Side-chain replacements in an antibody against a bacterial glutaredoxin domain

A methionine in a loop, just ahead of two closely spaced cysteines, marked the site considered here on a bacterial glutaredoxin domain-containing protein. The binder was an antibody Fv, numbered sequentially along each chain. All structures and effects on binding were computed, and none was tested by experiment.

Target sequence: MTDGNTGTTVVYWRKMCGFCARLLGELEQAGVDVELRDIWEDPEAAALSARERGGRDGPTVVLPDGRAITNPPPDALIAHLTAGS

Starting antibody: VH: QVQLVESGGGVVRPGRSLRLSCAASGFTFSDHDMNWVRQAPGKGLEWVAYIRKSGSNKYYRDSVKGRFTISRDDSKNTLYLQMNSLRTEDTAVYYCARDPPIKRVKVSVALGMDVWGLGTTVTVSS VL: DIVMTQSPLSLSVTPGEPASISCRSSQSLLDDDGFMILDWYLQKPGHSPQLLIYLISKRFSGVPDRFSGSGSGTEYTLKISRVEAEDVGVYYCMQSTQVPPTFGQGTKLEIK

Modelled complex:
């Protein structure tokens, strides 16, 4: 099936990651729906996240247009995702 | 009702092995990551090991790495801890504990070990 | 490993009075926008631990609203606005911001 690159934001995350927990918590509070990909569960998701992060820590966010952002500030991401509504 | 029950504890000499089991009921076991946490007599809680719901990823505290193996059998709703090369400092009550699921479509962040077992006692002594 | 240090280690409280337990981490993993993943557990005498607070300040289902959590950086606090007899036990903070998760050494709460 088509992933978040067809109009859905995809968040690559893992347990025991404080940056991930912050982002997911803020998304939940704002009611912003995303597709979650667990990098500890899915080898392909892990490979994508590692490639995009380049050694940086935190979640990887893939926007509907395909752009990947490493560890975006939650409020900036939410503002971007809710713009034009 | 949601329940976790450990078994397999006992008294053994250093260097020997034990296998702990944790029987799950009242929930969909395969949806949950699982933990082992231990508590030495008169001491605090100490995290031991963690396994992903798929069983693919496993993590251990350094002091047990290479000696302990966490595993799960979702068809039997059972979590396991194989403990090899036991040492006196492994003496403790061992608890299994589950993490809540994280929903894929609508983000719901429920973290922490929300259900704990009753504990099983492991005593390692010469 | 992140060391979690609780204070006080023992606390004796008159019923109806407030209690406060602190938990200090040896380091902050997050020097920008992340959070410490910090939970609080209560172990009542003779029982298994039970979750009270997760993600610093969120009360677990069924936990009375007299329990509250707060904190940031390296300093975290659990408060009980009015202590009741059923609150007796040992309170543990735990971080799971990074592997391995680590507990504080515990704070025993007793009734005077």
């Amino acid at each position: 099936m088509t992933d978040g690159n067809t109009g859905t934001t995809v968040v690559y995350w893992r347990k025991m990651c404080g940056f991930c927990a912050r982002l997911l918590g803020e998304l939940e509070q704002a009611g912003v729906d995303v597709e979650l990909r667990d990098i500890w569960e899915d080898p392909e998701a892990a490979a994508l996240s590692a490639r995009e992060r380049g050694g940086r820590d935190g979640p990887t966010v893939v926007l509907p247009d395909g752009r990947a952002i490493t560890n975006p500030p939650p409020d900036a991401l939410i503002a971007h995702l809710t713009a034009g509504s | 009702q949601v329940q976790l029950v450990e078994s397999g504890g006992g008294v053994v000499r250093p260097g020997r092995s034990l296998r702990l089991s944790c029987a799950a009921s009242g929930f969909t076991f395969s949806d949950h990551d699982m933990n082992w946490v231990r508590q030495a007599p008169g001491k605090g809680l100490e995290w031991v090991a963690y396994i992903r719901k798929s069983g693919s990823n496993k993590y251990y505290r350094d002091s047990v790495k290479g000696r302990f193996t966490i595993s799960r059998d979702d068809s039997k709703n059972t979590l396991y801890l194989q403990m090899n090369s036991l040492r006196t400092e492994d003496t403790a009550v061992y608890y299994c504990a589950r993490d809540p699921p994280i929903k894929r479509v609508k983000v719901s962040v429920a973290l922490g070990m929300d259900v704990w077992g009753l504990g099983t006692t492991v005593t390692v002594s010469s | 490993d992140i060391v979690m240090t609780q204070s006080p280690l023992s606390l004796s409280v008159t019923p109806g009075e407030p209690a406060s337990i602190s938990c200090r981490s040896s380091q902050s993993l997050l020097d920008d926008d992340g959070f410490m993943i910090l939970d609080w557990y209560l172990q009542k005498p003779g029982h298994s631990p039970q979750l009270l607070i997760y993600l610093i300040s969120k009360r677990f289902s069924g936990v009375p609203d007299r329990f509250s959590g707060s904190g940031s950086g390296t300093e975290y606090t659990l408060k009980i606005s009015r202590v009741e007899a059923e609150d007796v036990g040992v309170y543990y903070c735990m971080q799971s911001t990074q592997v391995p998760p680590t507990f504080g050494q515990g704070t025993k709460l007793e009734i005077k």

Each design was made from the best one so far, called the template, and compared with it. The first template was the starting antibody, which could not be placed reliably on the target.

Design 1. Following heavy-chain R52K/S108R, the complex showed essentially unchanged predicted binding. The first replacement kept a positive charge in CDR-H2, and the second added one in CDR-H3. Neither antibody had a dependable pose, so their contacts could not be compared, and the template stayed.

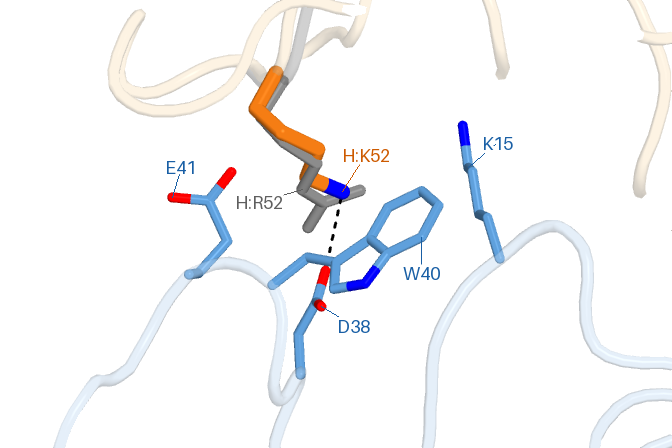
Heavy-chain R52K, with the old side chain in gray, the new one in orange, and target K15, D38, W40 and E41 in blue. Here and below, any dashes link polar atoms that lie close in one sampled model; the discussion ignores those that don't recur across predictions.

Design 2. Scoring of heavy-chain K106Q placed it level with the template in predicted binding. Glutamine removed a charge from CDR-H3 while keeping a long polar side chain. The antibody's placement remained uncertain, and the replacement was dropped.

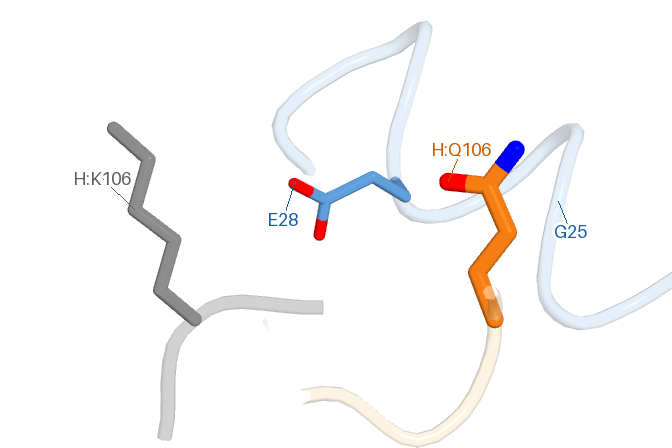
Heavy-chain K106Q with target G25 and E28, the old binder laid onto the new pose.

Design 3. I'd call heavy-chain N57P neutral for predicted binding. Proline restricts the backbone and can stiffen a loop, but in CDR-H2 it produced no well-defined complex. The template kept its asparagine.

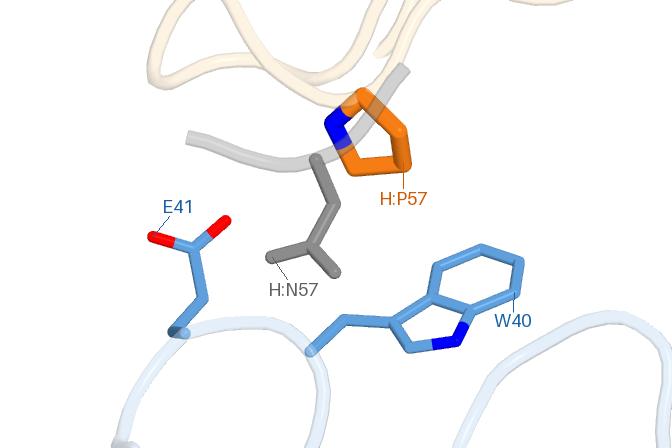
Heavy-chain N57P with target W40 and E41.

Design 4. Against the target, the light-chain D32F variant was predicted to perform on par with the template. An acidic side chain in CDR-L1 became an aromatic one, yet there was still no trustworthy pose from which to read contacts. It was not retained.

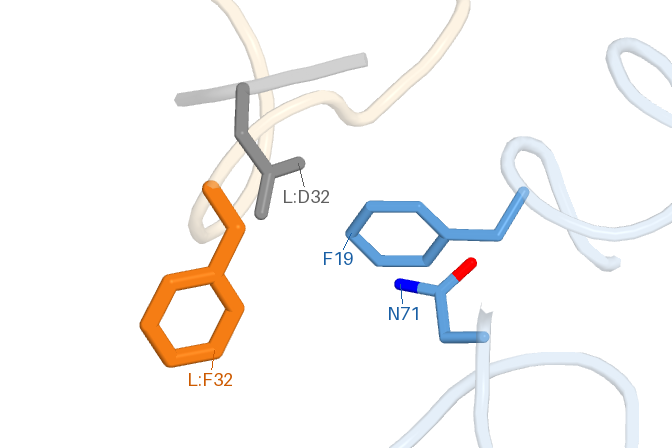
Light-chain D32F with target F19 and N71.

Design 5. According to the prediction, heavy-chain N57R made the antibody better at holding the target. The complex now had a credible pose, in which this CDR-H2 arginine lay against target W40. Arginine has a long reach and a flat, charged tip that suits the face of an indole ring, which may explain why it helped where proline had not. This design became the template.

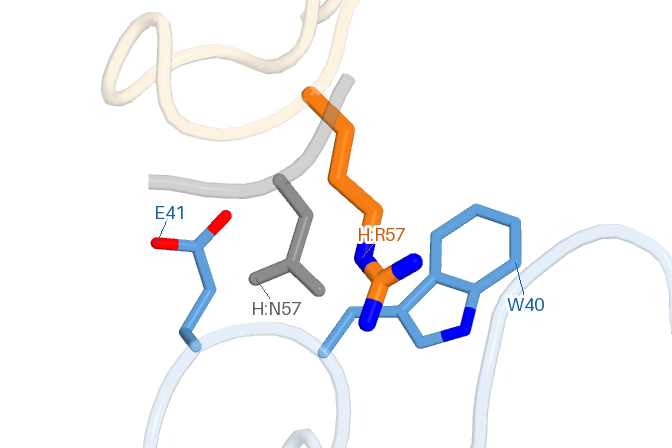
Heavy-chain N57R with target W40 and E41.

Design 6. For heavy-chain R57V, the computed verdict was destabilizing for binding. Valine still touched target W40, so contact alone was apparently insufficient. Heavy-chain S56 gained a hydrogen bond to that tryptophan's backbone, and light-chain P101 met target M16. However, light-chain L55 left target A21, and heavy-chain R104 lost its backbone hydrogen bond with target L36, along with a like-charge approach to target R37. The shorter side chain may have shifted how the whole antibody sat. Arginine stayed.

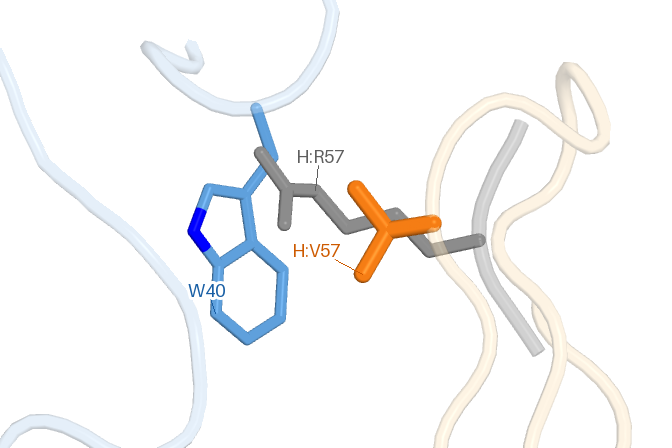
Heavy-chain R57V with target W40.

Design 7. Following light-chain G34A, modelled binding was about the same. This CDR-L1 position only grazed target F19 with either residue, so the added methyl group seemed to find little to cover. Glycine was kept.

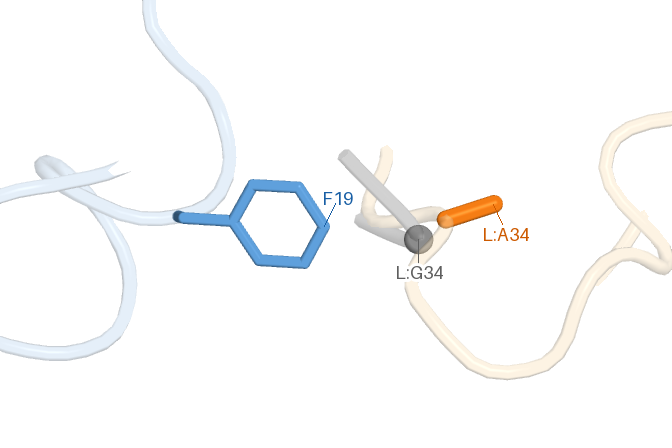
Light-chain G34A with target F19.

Design 8. Scoring of heavy-chain S54K put its predicted binding below the template's. The CDR-H2 serine had hydrogen-bonded to target E41, which lysine hardly reached despite its complementary charge. Heavy-chain K53 moved against that glutamate, but heavy-chain S56 lost its hydrogen bond to it. Also lost were the packing of heavy-chain V107 on target L24 and the hydrogen bond from light-chain K58 to target Q29. A well-placed hydroxyl was probably worth more here than a flexible charge, and serine remained.

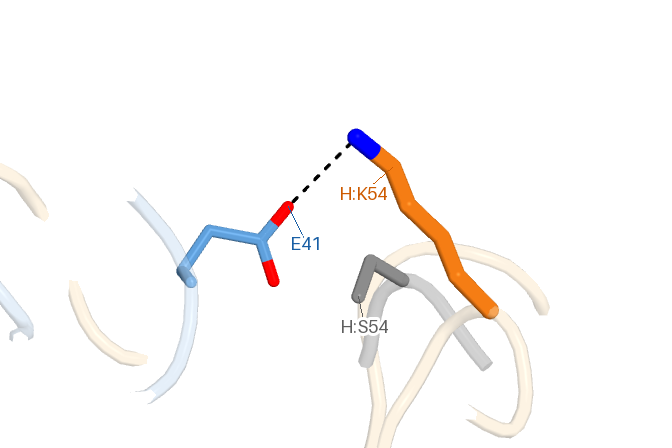
Heavy-chain S54K with target E41.

Design 9. I'd call heavy-chain S56Y a loser for predicted binding. This CDR-H2 serine had also hydrogen-bonded to target E41, and with tyrosine the antibody could no longer be positioned with confidence. Tyrosine carries its hydroxyl at the far end of a bulky ring, which plausibly did not fit. The template was unchanged.

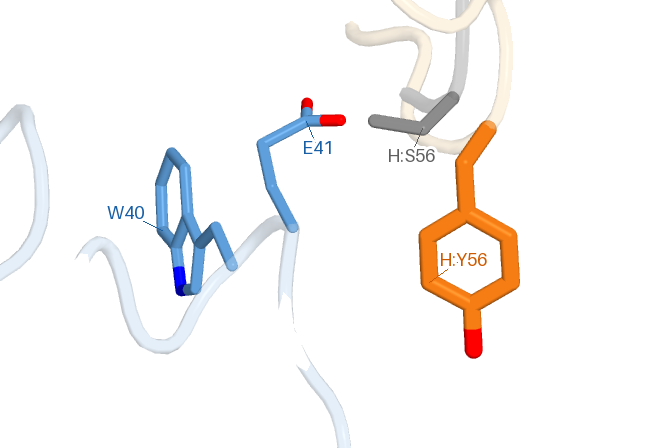
Heavy-chain S56Y with target W40 and E41.

Design 10. Against the target, the heavy-chain L111Y variant was predicted to perform better than the template. Both side chains rested on target A21, in the helix facing this part of CDR-H3, while heavy-chain V107 lost contact with target L24. The contacts did not explain the gain, though a broad ring might cover the surface around a small alanine more fully. The replacement was carried forward.

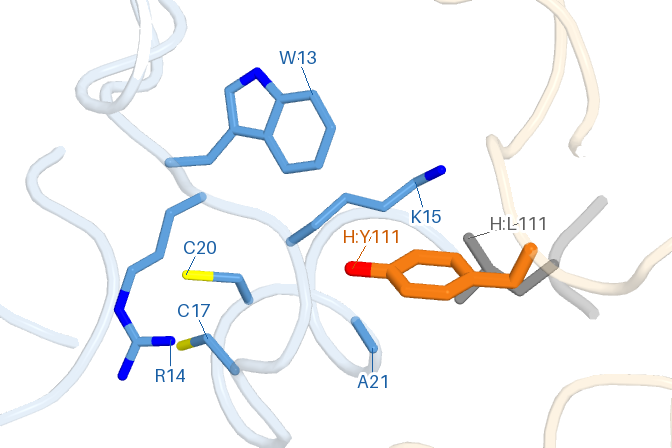
Heavy-chain L111Y with target W13, R14, K15, C17, C20 and A21.

Design 11. According to the prediction, heavy-chain R52Y made the antibody worse at holding the target. The CDR-H2 arginine had formed salt bridges with target D38 and E41 and packed against target W40 and E41, at the price of lying near the positive target K15. Tyrosine kept the packing but offered only a hydrogen bond to target D38 in place of the bridges. Heavy-chain S54 also lost its bond to target E41. Heavy-chain K53 paired with that glutamate and heavy-chain V107 regained target L24, apparently without making up the loss. Arginine was retained.

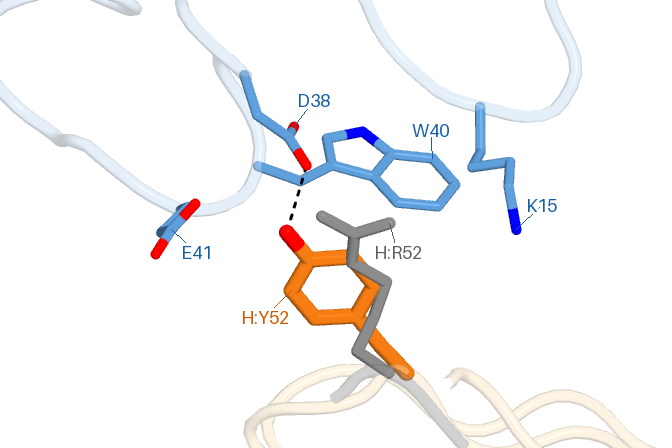
Heavy-chain R52Y with target K15, D38, W40 and E41.

Design 12. For heavy-chain Y111F, the computed verdict was neutral for binding. Phenylalanine sat against target A21 just as tyrosine had. Since only the hydroxyl was removed, the comparison suggested that the ring accounted for the advantage over leucine. The template kept tyrosine.

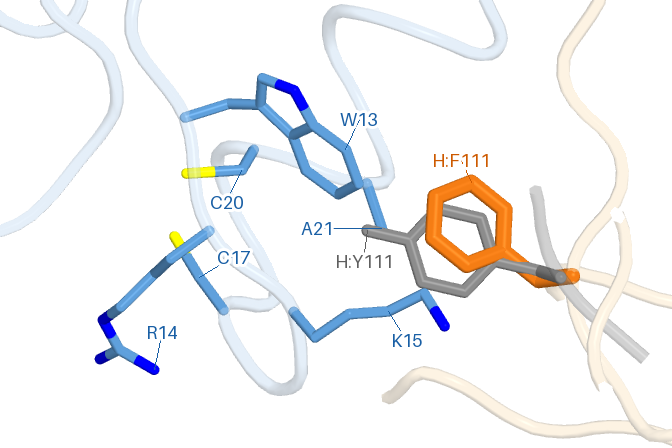
Heavy-chain Y111F with target W13, R14, K15, C17, C20 and A21.

Design 13. Following heavy-chain R52L, the complex showed impaired predicted binding. Leucine preserved the packing on target W40 and E41 but could form no salt bridges, and heavy-chain D33 now lay near the like charge of target E41. Heavy-chain Y59 left target M16, although heavy-chain R57 gained a hydrogen bond to the backbone of target W40 and heavy-chain V107 touched target L24. Together with the tyrosine variant, this pointed to a need for positive charge, and arginine stayed.

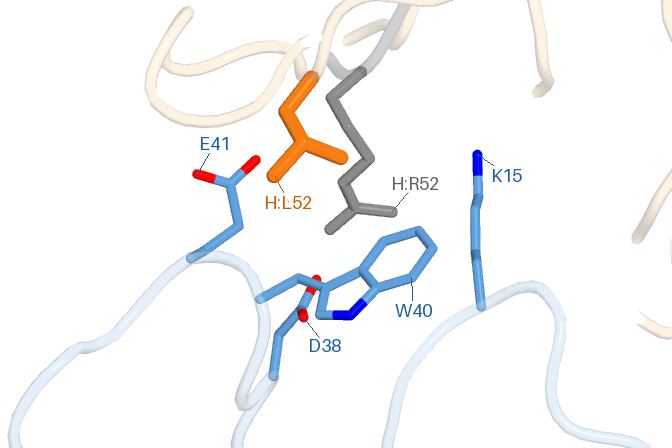
Heavy-chain R52L with target K15, D38, W40 and E41.

Design 14. Scoring of heavy-chain S54N placed it below the template in modelled binding. Asparagine can donate hydrogen bonds, yet it merely brushed target E41 where serine had bonded, and heavy-chain Y59 lost its contact with target M16. The donor's exact position seemed to matter more than polarity alone. The replacement was discarded.

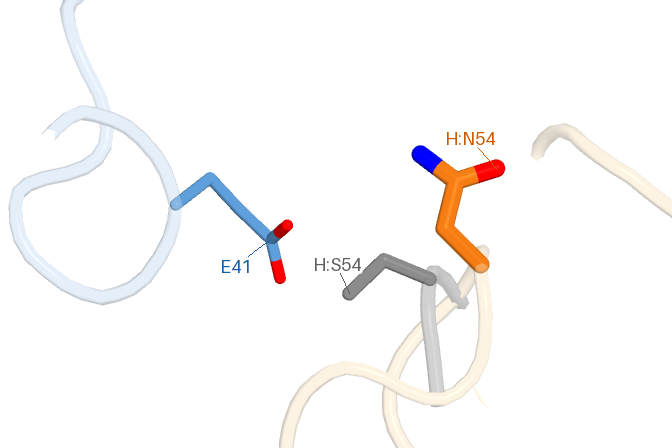
Heavy-chain S54N with target E41.

Design 15. I'd call heavy-chain K106V a loser for computed binding. The CDR-H3 lysine had made only glancing contact with target V34 and L36, and valine did the same with target D33. Such marginal contacts did not account for the result. Heavy-chain Y59 again parted from target M16, so the effect may have been indirect. Lysine remained.

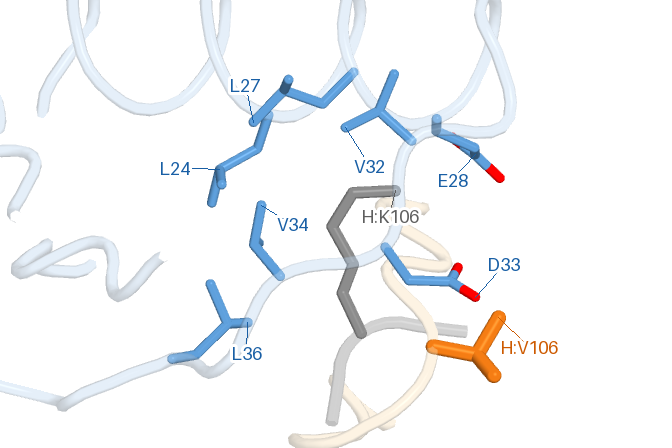
Heavy-chain K106V with target L24, L27, E28, V32, D33, V34 and L36.

Design 16. Against the target, the heavy-chain S54T/light-chain P101Y variant was predicted to perform better than the template. Threonine kept the hydrogen bond to target E41 and added packing against it, as its extra methyl group would allow. In CDR-L3, proline had made no consistent contact, whereas tyrosine reached target M16, whose flexible, sulfur-containing side chain suits aromatic rings. Neither replacement was tried alone, so the credit could not be divided. Both entered the template.

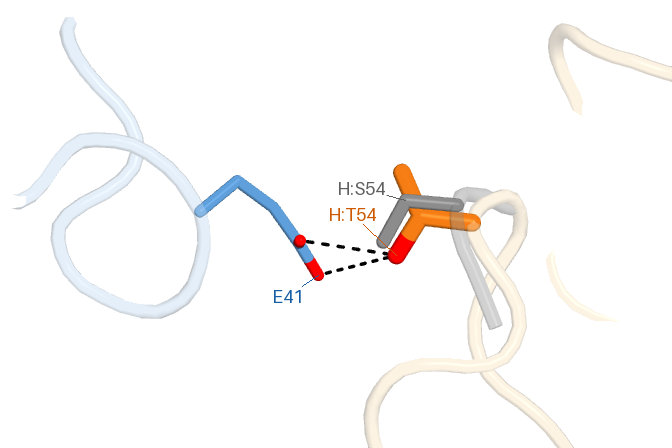
Heavy-chain S54T with target E41.

Design 17. According to the prediction, heavy-chain Y59V left the antibody worse at holding the target. The CDR-H2 tyrosine had pressed against target M16, which valine scarcely touched. Valine was hydrophobic but probably too short to replace the ring, and tyrosine was kept.

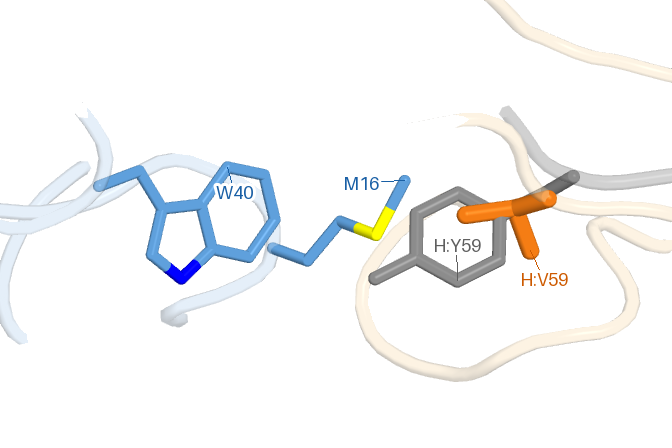
Heavy-chain Y59V with target M16 and W40.

Design 18. For heavy-chain T54G, the computed verdict was destabilizing for binding. Removing the side chain erased its hydrogen bond and packing with target E41, and heavy-chain S56 lost its bond to the same residue. New packing of heavy-chain K53 on target E41 and heavy-chain D99 on target K15 did not appear to compensate. Glycine may also have loosened the loop. Threonine stayed.

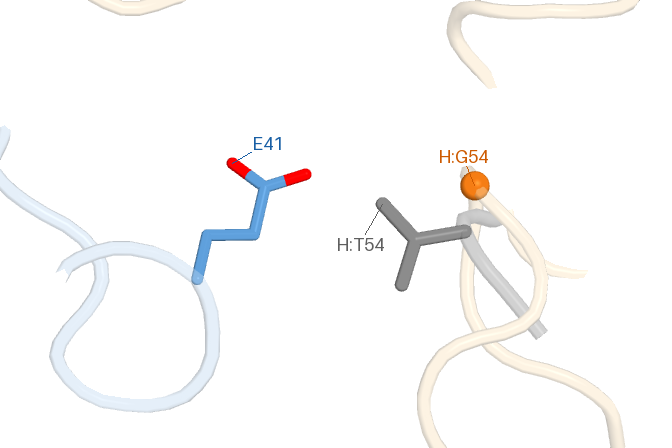
Heavy-chain T54G with target E41.

The best overall was design 16, which carried heavy-chain S54T/N57R/L111Y and light-chain P101Y. Its predicted binding was far better than that of the start, and its interface was modelled with confidence.

Final antibody: VH: QVQLVESGGGVVRPGRSLRLSCAASGFTFSDHDMNWVRQAPGKGLEWVAYIRKTGSRKYYRDSVKGRFTISRDDSKNTLYLQMNSLRTEDTAVYYCARDPPIKRVKVSVAYGMDVWGLGTTVTVSS VL: DIVMTQSPLSLSVTPGEPASISCRSSQSLLDDDGFMILDWYLQKPGHSPQLLIYLISKRFSGVPDRFSGSGSGTEYTLKISRVEAEDVGVYYCMQSTQVPYTFGQGTKLEIK

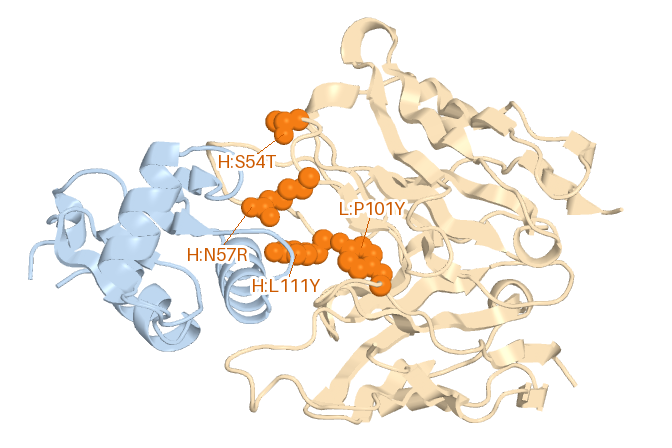
The whole final complex, with the target in pale blue, the antibody in pale orange and the side chains that differ from the start as orange spheres.

The predictions favored a CDR-H2 matched to the target loop bearing W40 and E41. That meant arginine at heavy-chain 52 to pair with target D38 and E41, arginine at heavy-chain 57 against target W40, and small hydroxyl side chains at heavy-chain 54 and 56 to bond with target E41. They also favored an aromatic ring at heavy-chain 111 over target A21, and tyrosine at heavy-chain 59 against target M16. In the best design, heavy-chain Y50 and light-chain V99 and Y101 gathered around the same methionine.

Other modelled contacts were never tested by replacement. Heavy-chain D33 and D99 paired with target K15, heavy-chain R104 held the target strand at E35 and L36, and light-chain CDR-L1 and CDR-L2 lay along the target helix.

The predictions disfavored uncharged residues at heavy-chain 52, glycine or longer side chains at heavy-chain 54, a bulky ring at heavy-chain 56, and short, branched valine at heavy-chain 57, 59 or 106.